A helical minibinder against a Helicobacter protein

The starting design was a 76-residue minibinder that laid two helices against a Large polyvalent protein-associated domain-containing protein from Helicobacter.

Target, possibly one domain of the full protein: METITITTQGTQNIRDLRSEAHRAIDSILNQKITNKNDGRVAQLSANGRDKILSGEALKKSINNDFSKEEHFKASKHIKELYENSILQKSHQDTKSKDIKQTHRYLADTKINNKEAQVLLTIREVIEHGNRIYSLELQEIRPMPNAKPTPS

Starting design: LSKEEREEIIREIEAILKPLEEIADALFRMNEEVKAAEKARGVTPELKRISKSIKAMLFTTLDIMVRLDRIKRRLQ

A model of the two together, with the target as the first chain:
Amino acid sequence: METITITTQGTQNIRDLRSEAHRAIDSILNQKITNKNDGRVAQLSANGRDKILSGEALKKSINNDFSKEEHFKASKHIKELYENSILQKSHQDTKSKDIKQTHRYLADTKINNKEAQVLLTIREVIEHGNRIYSLELQEIRPMPNAKPTPS
Amino acid sequence: LSKEEREEIIREIEAILKPLEEIADALFRMNEEVKAAEKARGVTPELKRISKSIKAMLFTTLDIMVRLDRIKRRLQ
């Protein structure tokens, strides 16, 4: 498993941050992305993009002590984060017409010398009779039990 | 809705998003100023109330921006 290292430089206004993240995510929208550890193929949809760029997702990052710069920079790496992530849990939703299974993945990362985890989900969804595997970034959080980096 | 009507609504949304982004950035800067004041003078009940208000306004602004982005996406 390869740990992704993410760094930020200085401050940027939110418009530039959102625009850069939007472009980076749009460049991989609907591409098949293969998890390197288990071979599961997923794709990032427009709905998944909107969730990453949402104020609610940014609020979670701010509440977890990540800056807006760190949040949006990490979002730009969602393909690599999924590729290197590890399946943690799967569950089946037999009561939902449109969602059949949800798979939870964790990607270890280092953001500006902070040890962090990115929680990703793959939702198996039936759309127009076709089964698709929809990737979403749910949360950026500090690594459990991580010690503060010296200096 | 016609193509022309959708494009007009999109332009209106973009015009609203611009000042909201400026407001959000101002609120981020104000939050940093409160943090600096707390570091310099200590945390006080007044500074805590100000910080809470800044964060509430910031998160509301971000939620409005996301809702507008979602509407814009649907019109495209």

Every structure and binding verdict here came from computational prediction, with nothing measured.

On the binder's first helix, Lys18 and Glu21 met target Arg15, Asp25 hydrogen-bonded to the backbone of target Ile14, and Phe28 nestled against target Ile14, Ile62 and Lys68. On the second, Phe59, Leu62 and Val66 covered the target stretch from Ser54 to Ile62, while Asp69 formed a salt bridge with target Arg18. Each swap below was made in the binder, on the best design so far.

1. Lys18→Tyr replaced a positive side chain lying against the likewise positive target Arg15. Predicted binding was unchanged, and the swap was dropped. Tyrosine kept the contact and added a backbone hydrogen bond, while binder Met65 met target Arg18, apparently to little benefit.

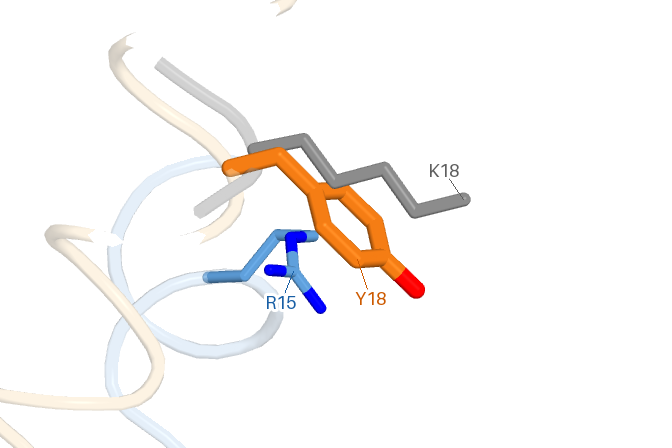
Lys18→Tyr beside target Arg15, with the old side chain gray, the new one orange and the target blue. The close-ups each come from a single predicted structure, whose polar contacts are dashed; the text counts only contacts that most of the models share.

2. Met65→Gln changed a second-helix residue that only grazed target Ile14 and Arg18. Predicted affinity was lower. The mutant could not be placed reliably, but a polar amide may suit the surface near the isoleucine less than methionine does.

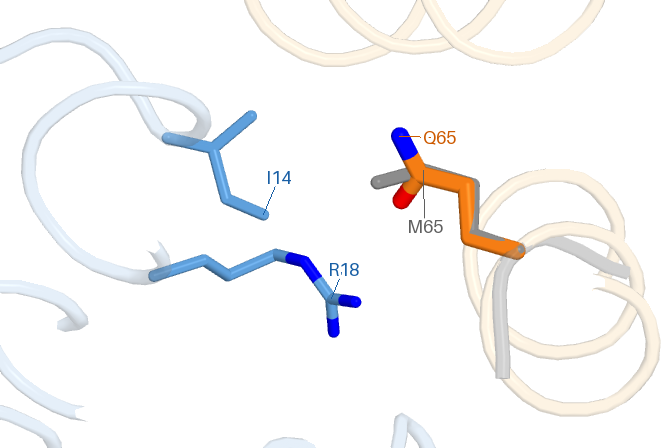
Met65→Gln, laid onto the earlier design's pose, with target Ile14 and Arg18.

3. Glu21→Arg reversed the charge of a salt-bridge partner of target Arg15. The swap was expected to hurt. No dependable binding arrangement emerged, plausibly because the two arginines repelled each other.

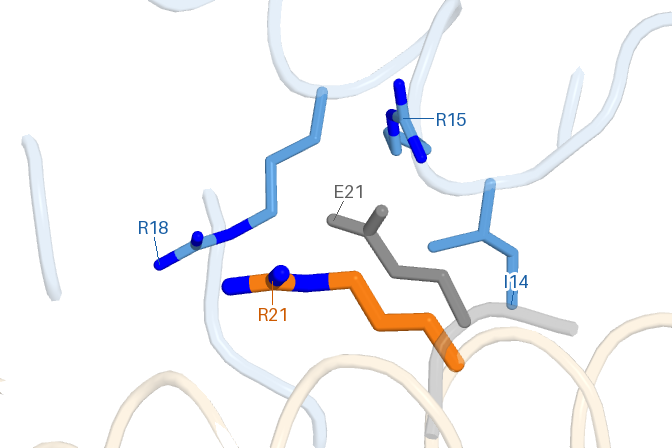
Glu21→Arg with target Ile14, Arg15 and Arg18.

4. Lys18→Glu put a negative charge where lysine had leaned on target Arg15. Predicted affinity stayed about level, so lysine remained. The glutamate hardly reached the arginine, which may explain why opposite charges brought no gain.

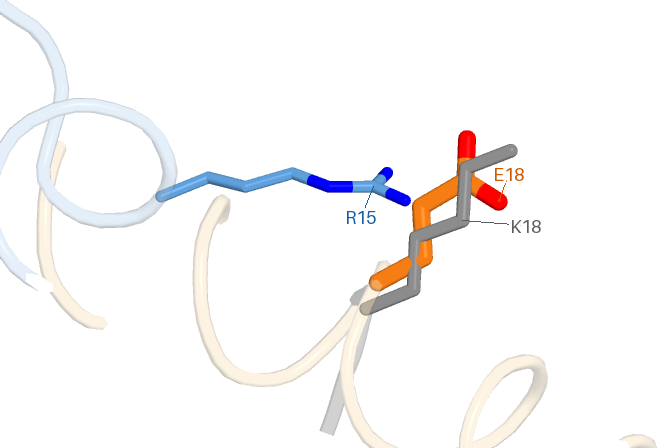
Lys18→Glu beside target Arg15.

5. Lys18→His gave the same neighbor of target Arg15 a small polar ring. Predicted binding was again unchanged, and the swap was not kept. Histidine touched the arginine and hydrogen-bonded to it, suggesting that contacts from this position mattered little.

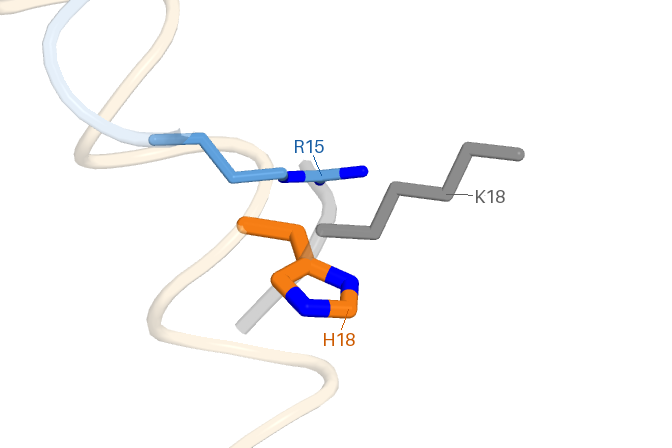
Lys18→His beside target Arg15.

6. Phe28→His altered the first-helix ring resting on target Ile14, Ile62 and Lys68. This reduced predicted binding. The mutant's placement was uncertain, but a smaller, more polar ring is probably a poor match for two greasy isoleucines.

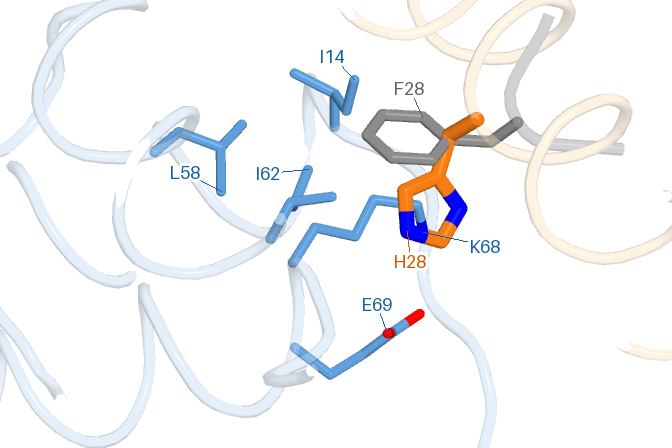
Phe28→His with target Ile14, Leu58, Ile62 and Lys68.

7. Thr60→Pro changed a second-helix residue with no consistent target contact. Predicted affinity was higher, and this became the best design so far. Proline also made no lasting contact, but binder Lys55 gained a hydrogen bond to target Asn63. Proline tends to bend helices and may have repositioned nearby residues, though its own contacts do not explain the gain.

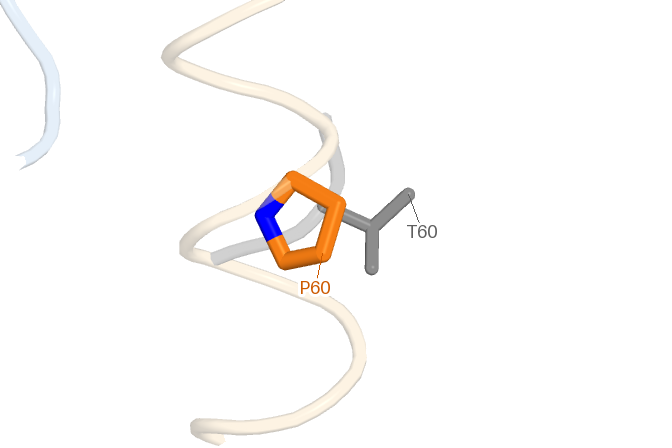
Thr60→Pro, with no target residue near enough to draw.

8. Phe59→Leu removed a second-helix ring lying across target Lys59 and Ile62. Predicted binding was reduced. Leucine reached only the lysine, and binder Lys55 traded its bond to target Asn63 for a salt bridge with target Asp65. Losing hydrophobic cover over the isoleucine was the likely cost.

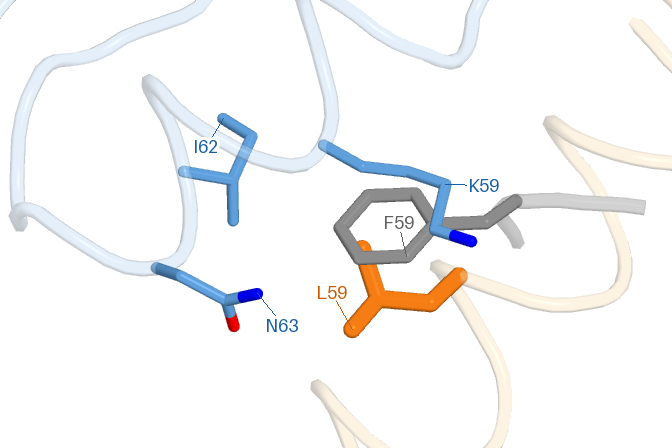
Phe59→Leu with target Lys59, Ile62 and Asn63.

9. Val66→Thr introduced a hydroxyl at a second-helix position then touching target Leu53 and Ser54. The swap was expected to help and was carried forward. Threonine stayed against the serine and hydrogen-bonded to the backbone of target Gly55, while binder Phe28 reached target Leu58. A valine-sized side chain with a polar group probably suited this exposed backbone.

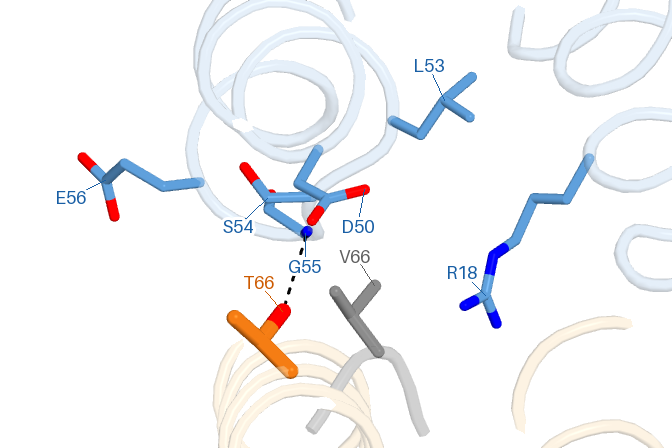
Val66→Thr with target Leu53, Ser54, Gly55 and their neighbors.

10. Asp25→Gln lengthened and neutralized the first-helix residue that touched target Asn13 and Ile14 and bonded to the latter's backbone. The mutant had lower predicted affinity. The hydrogen bond survived, but packing against the isoleucine did not. Binder Glu21 also lost that isoleucine and ceded its bridge with target Arg15 to binder Glu14. The longer side chain seemingly unsettled a close fit.

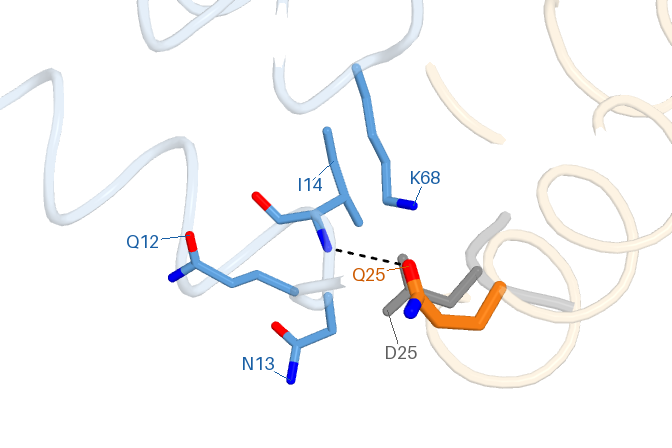
Asp25→Gln with target Gln12, Asn13, Ile14 and Lys68.

11. Arg73→Asp reversed a second-helix charge that by now formed a salt bridge with target Asp50. Predicted binding was sharply reduced. The new aspartate paired with target Arg49 but sat close to target Asp50, so the replacement bridge probably could not offset turning attraction into repulsion.

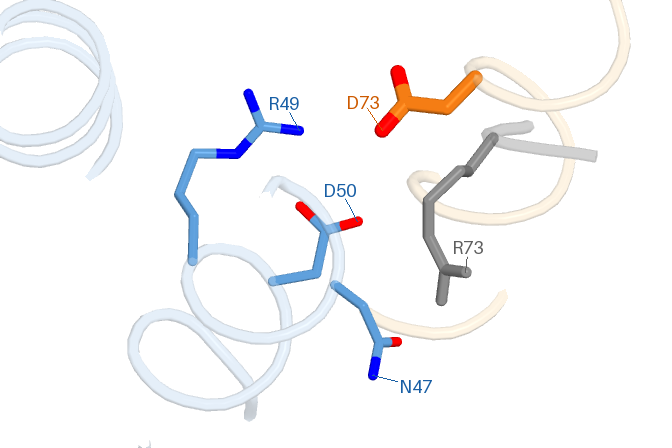
Arg73→Asp with target Asn47, Arg49 and Asp50.

12. Glu38→Arg reversed a first-helix charge that had no regular partner on the target. Predicted binding improved, making this the best design so far. The arginine formed a salt bridge with Asp65 in a target loop, and binder Lys35 settled against the same aspartate. Positive charge likely extended the interface onto this acidic spot.

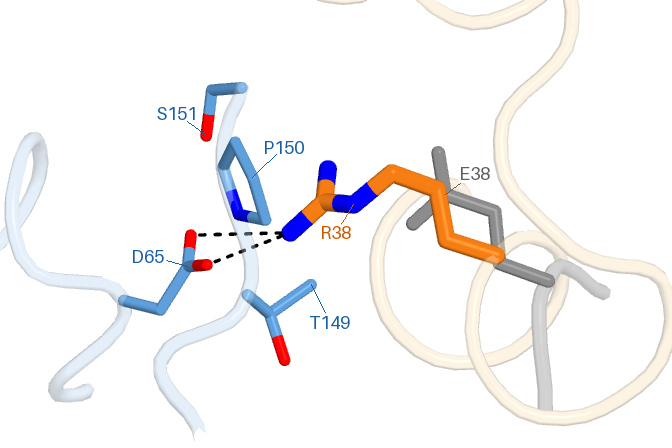
Glu38→Arg with target Asp65, Thr149, Pro150 and Ser151.

13. Glu4→Ala trimmed a residue near the binder's N-terminus that did not engage the target. With predicted binding unchanged, the swap was left behind. Alanine made no stable contact either, consistent with a position outside the interface.

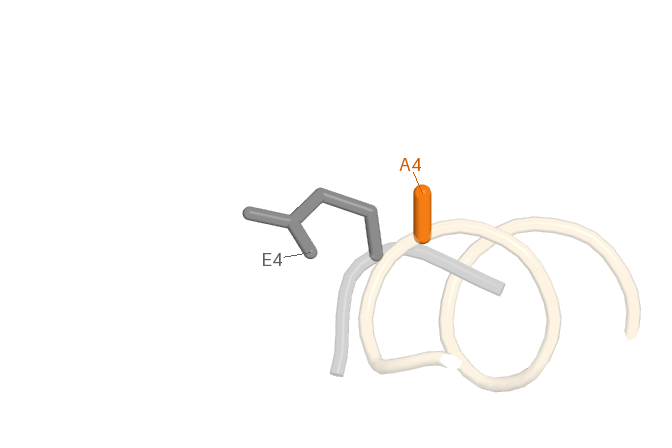
Glu4→Ala, with no target residue near enough to draw.

14. Lys35→His replaced a first-helix lysine that lay against target Asp65 and hydrogen-bonded to its backbone. Predicted affinity came out lower. Histidine kept the contact without the bond, probably lacking the reach and steady positive charge that suited this loop.

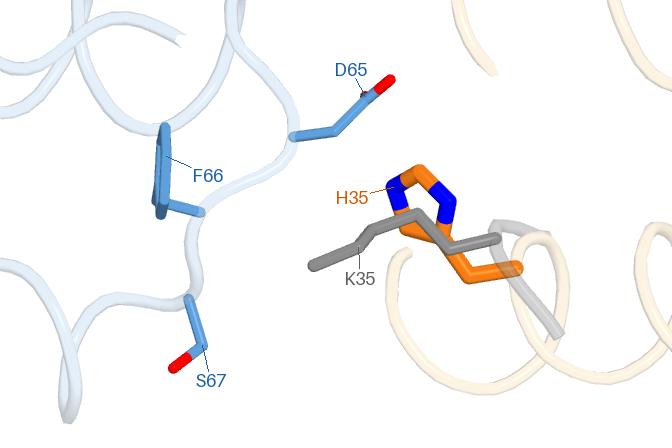
Lys35→His with target Asp65, Phe66 and Ser67.

15. Phe59→Met put a flexible chain in place of the ring now spanning target Lys59, Ile62 and Asn63. This was expected to hurt badly. Methionine held only the lysine, and binder Lys35 lost its packing against target Asp65. As with leucine, being hydrophobic seemed insufficient without the ring's breadth.

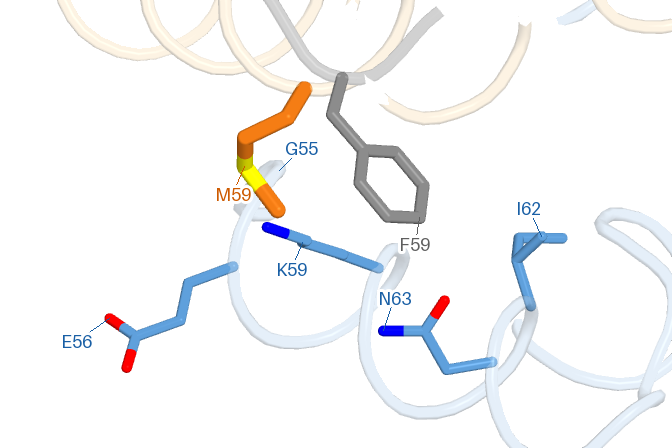
Phe59→Met with target Lys59, Ile62, Asn63 and their neighbors.

16. Glu21→Gly removed a side chain that touched target Ile14 and bridged to target Arg15. Predicted binding was essentially unchanged, and glutamate stayed. Glycine only skimmed both residues, while binder Met65 shifted from the isoleucine to the arginine. The bridge thus looked dispensable, suggesting that Glu21→Arg had suffered from added positive charge or bulk.

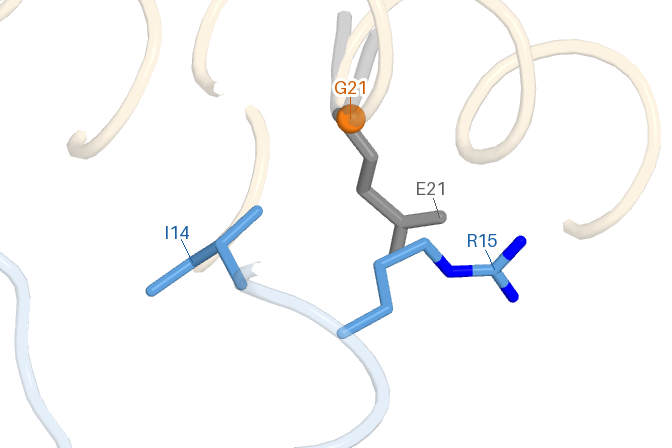
Glu21→Gly with target Ile14 and Arg15.

17. Asn31→Gln added one carbon to a first-helix residue that just brushed target Ile62. Predicted affinity was much lower. Glutamine made the same faint contact, but binder Lys35, a turn away, lost both its packing and its hydrogen bond with target Asp65. The extra length may have disturbed that pairing, though the contacts only partly explain so large a drop.

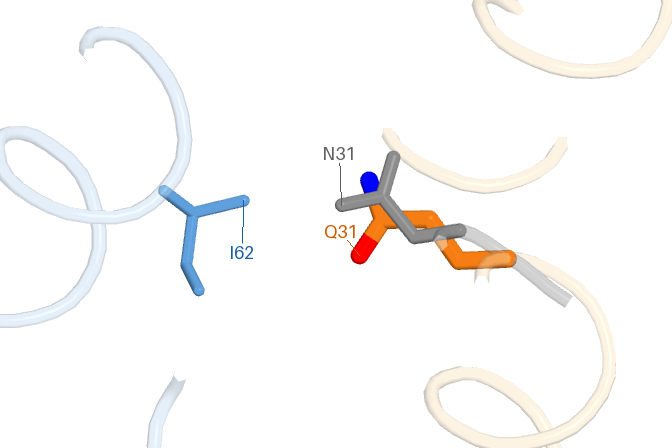
Asn31→Gln beside target Ile62.

18. Phe28→Asn exchanged the ring against target Ile14, Ile62 and Lys68 for a short amide. Predicted binding was greatly reduced. Asparagine lost the first of these and scarcely met the others. Binder Asp25 gained a bridge to target Lys68, but binder Arg38 lost its own to target Asp65. Leaving the hydrophobic patch uncovered probably loosened the wider interface.

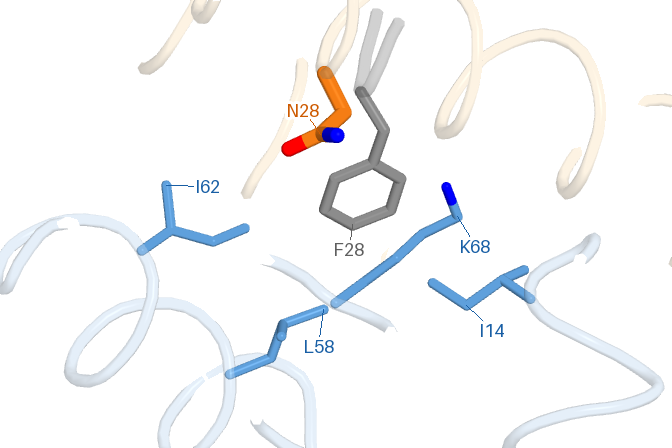
Phe28→Asn with target Ile14, Leu58, Ile62 and Lys68.

The best design overall was Glu38→Arg + Thr60→Pro + Val66→Thr, with a confidently modelled interface and much higher predicted affinity than the start.

Final design: LSKEEREEIIREIEAILKPLEEIADALFRMNEEVKAARKARGVTPELKRISKSIKAMLFPTLDIMTRLDRIKRRLQ

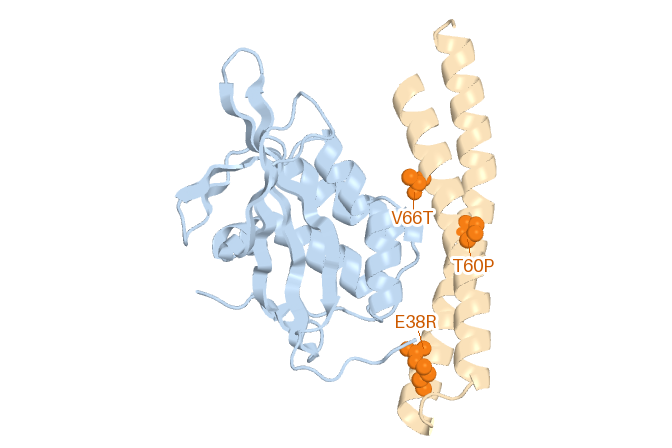
The final complex, with the target pale blue, the binder pale orange and side chains that differ from the start as orange spheres.

Against this target, the predictions favor large hydrophobic rings at binder positions 28 and 59, covering target Ile14 and Ile62 between them. Around that core they favor a short aspartate at 25 for the backbone of target Ile14, threonine at 66 beside target Ser54, and long positive side chains at 35 and 38 for target Asp65 and at 73 for target Asp50. Asparagine at 31, proline at 60 and methionine at 65 were also preferred, for less clear reasons. Binder Leu62 and Asp69 kept their contacts but were never swapped, while positions 4 and 18 tolerated change.

The predictions argue against shrinking either ring or making position 28 polar, lengthening 25 or 31 to glutamine, and introducing like charges at 21 opposite target Arg15 or at 73 opposite target Asp50.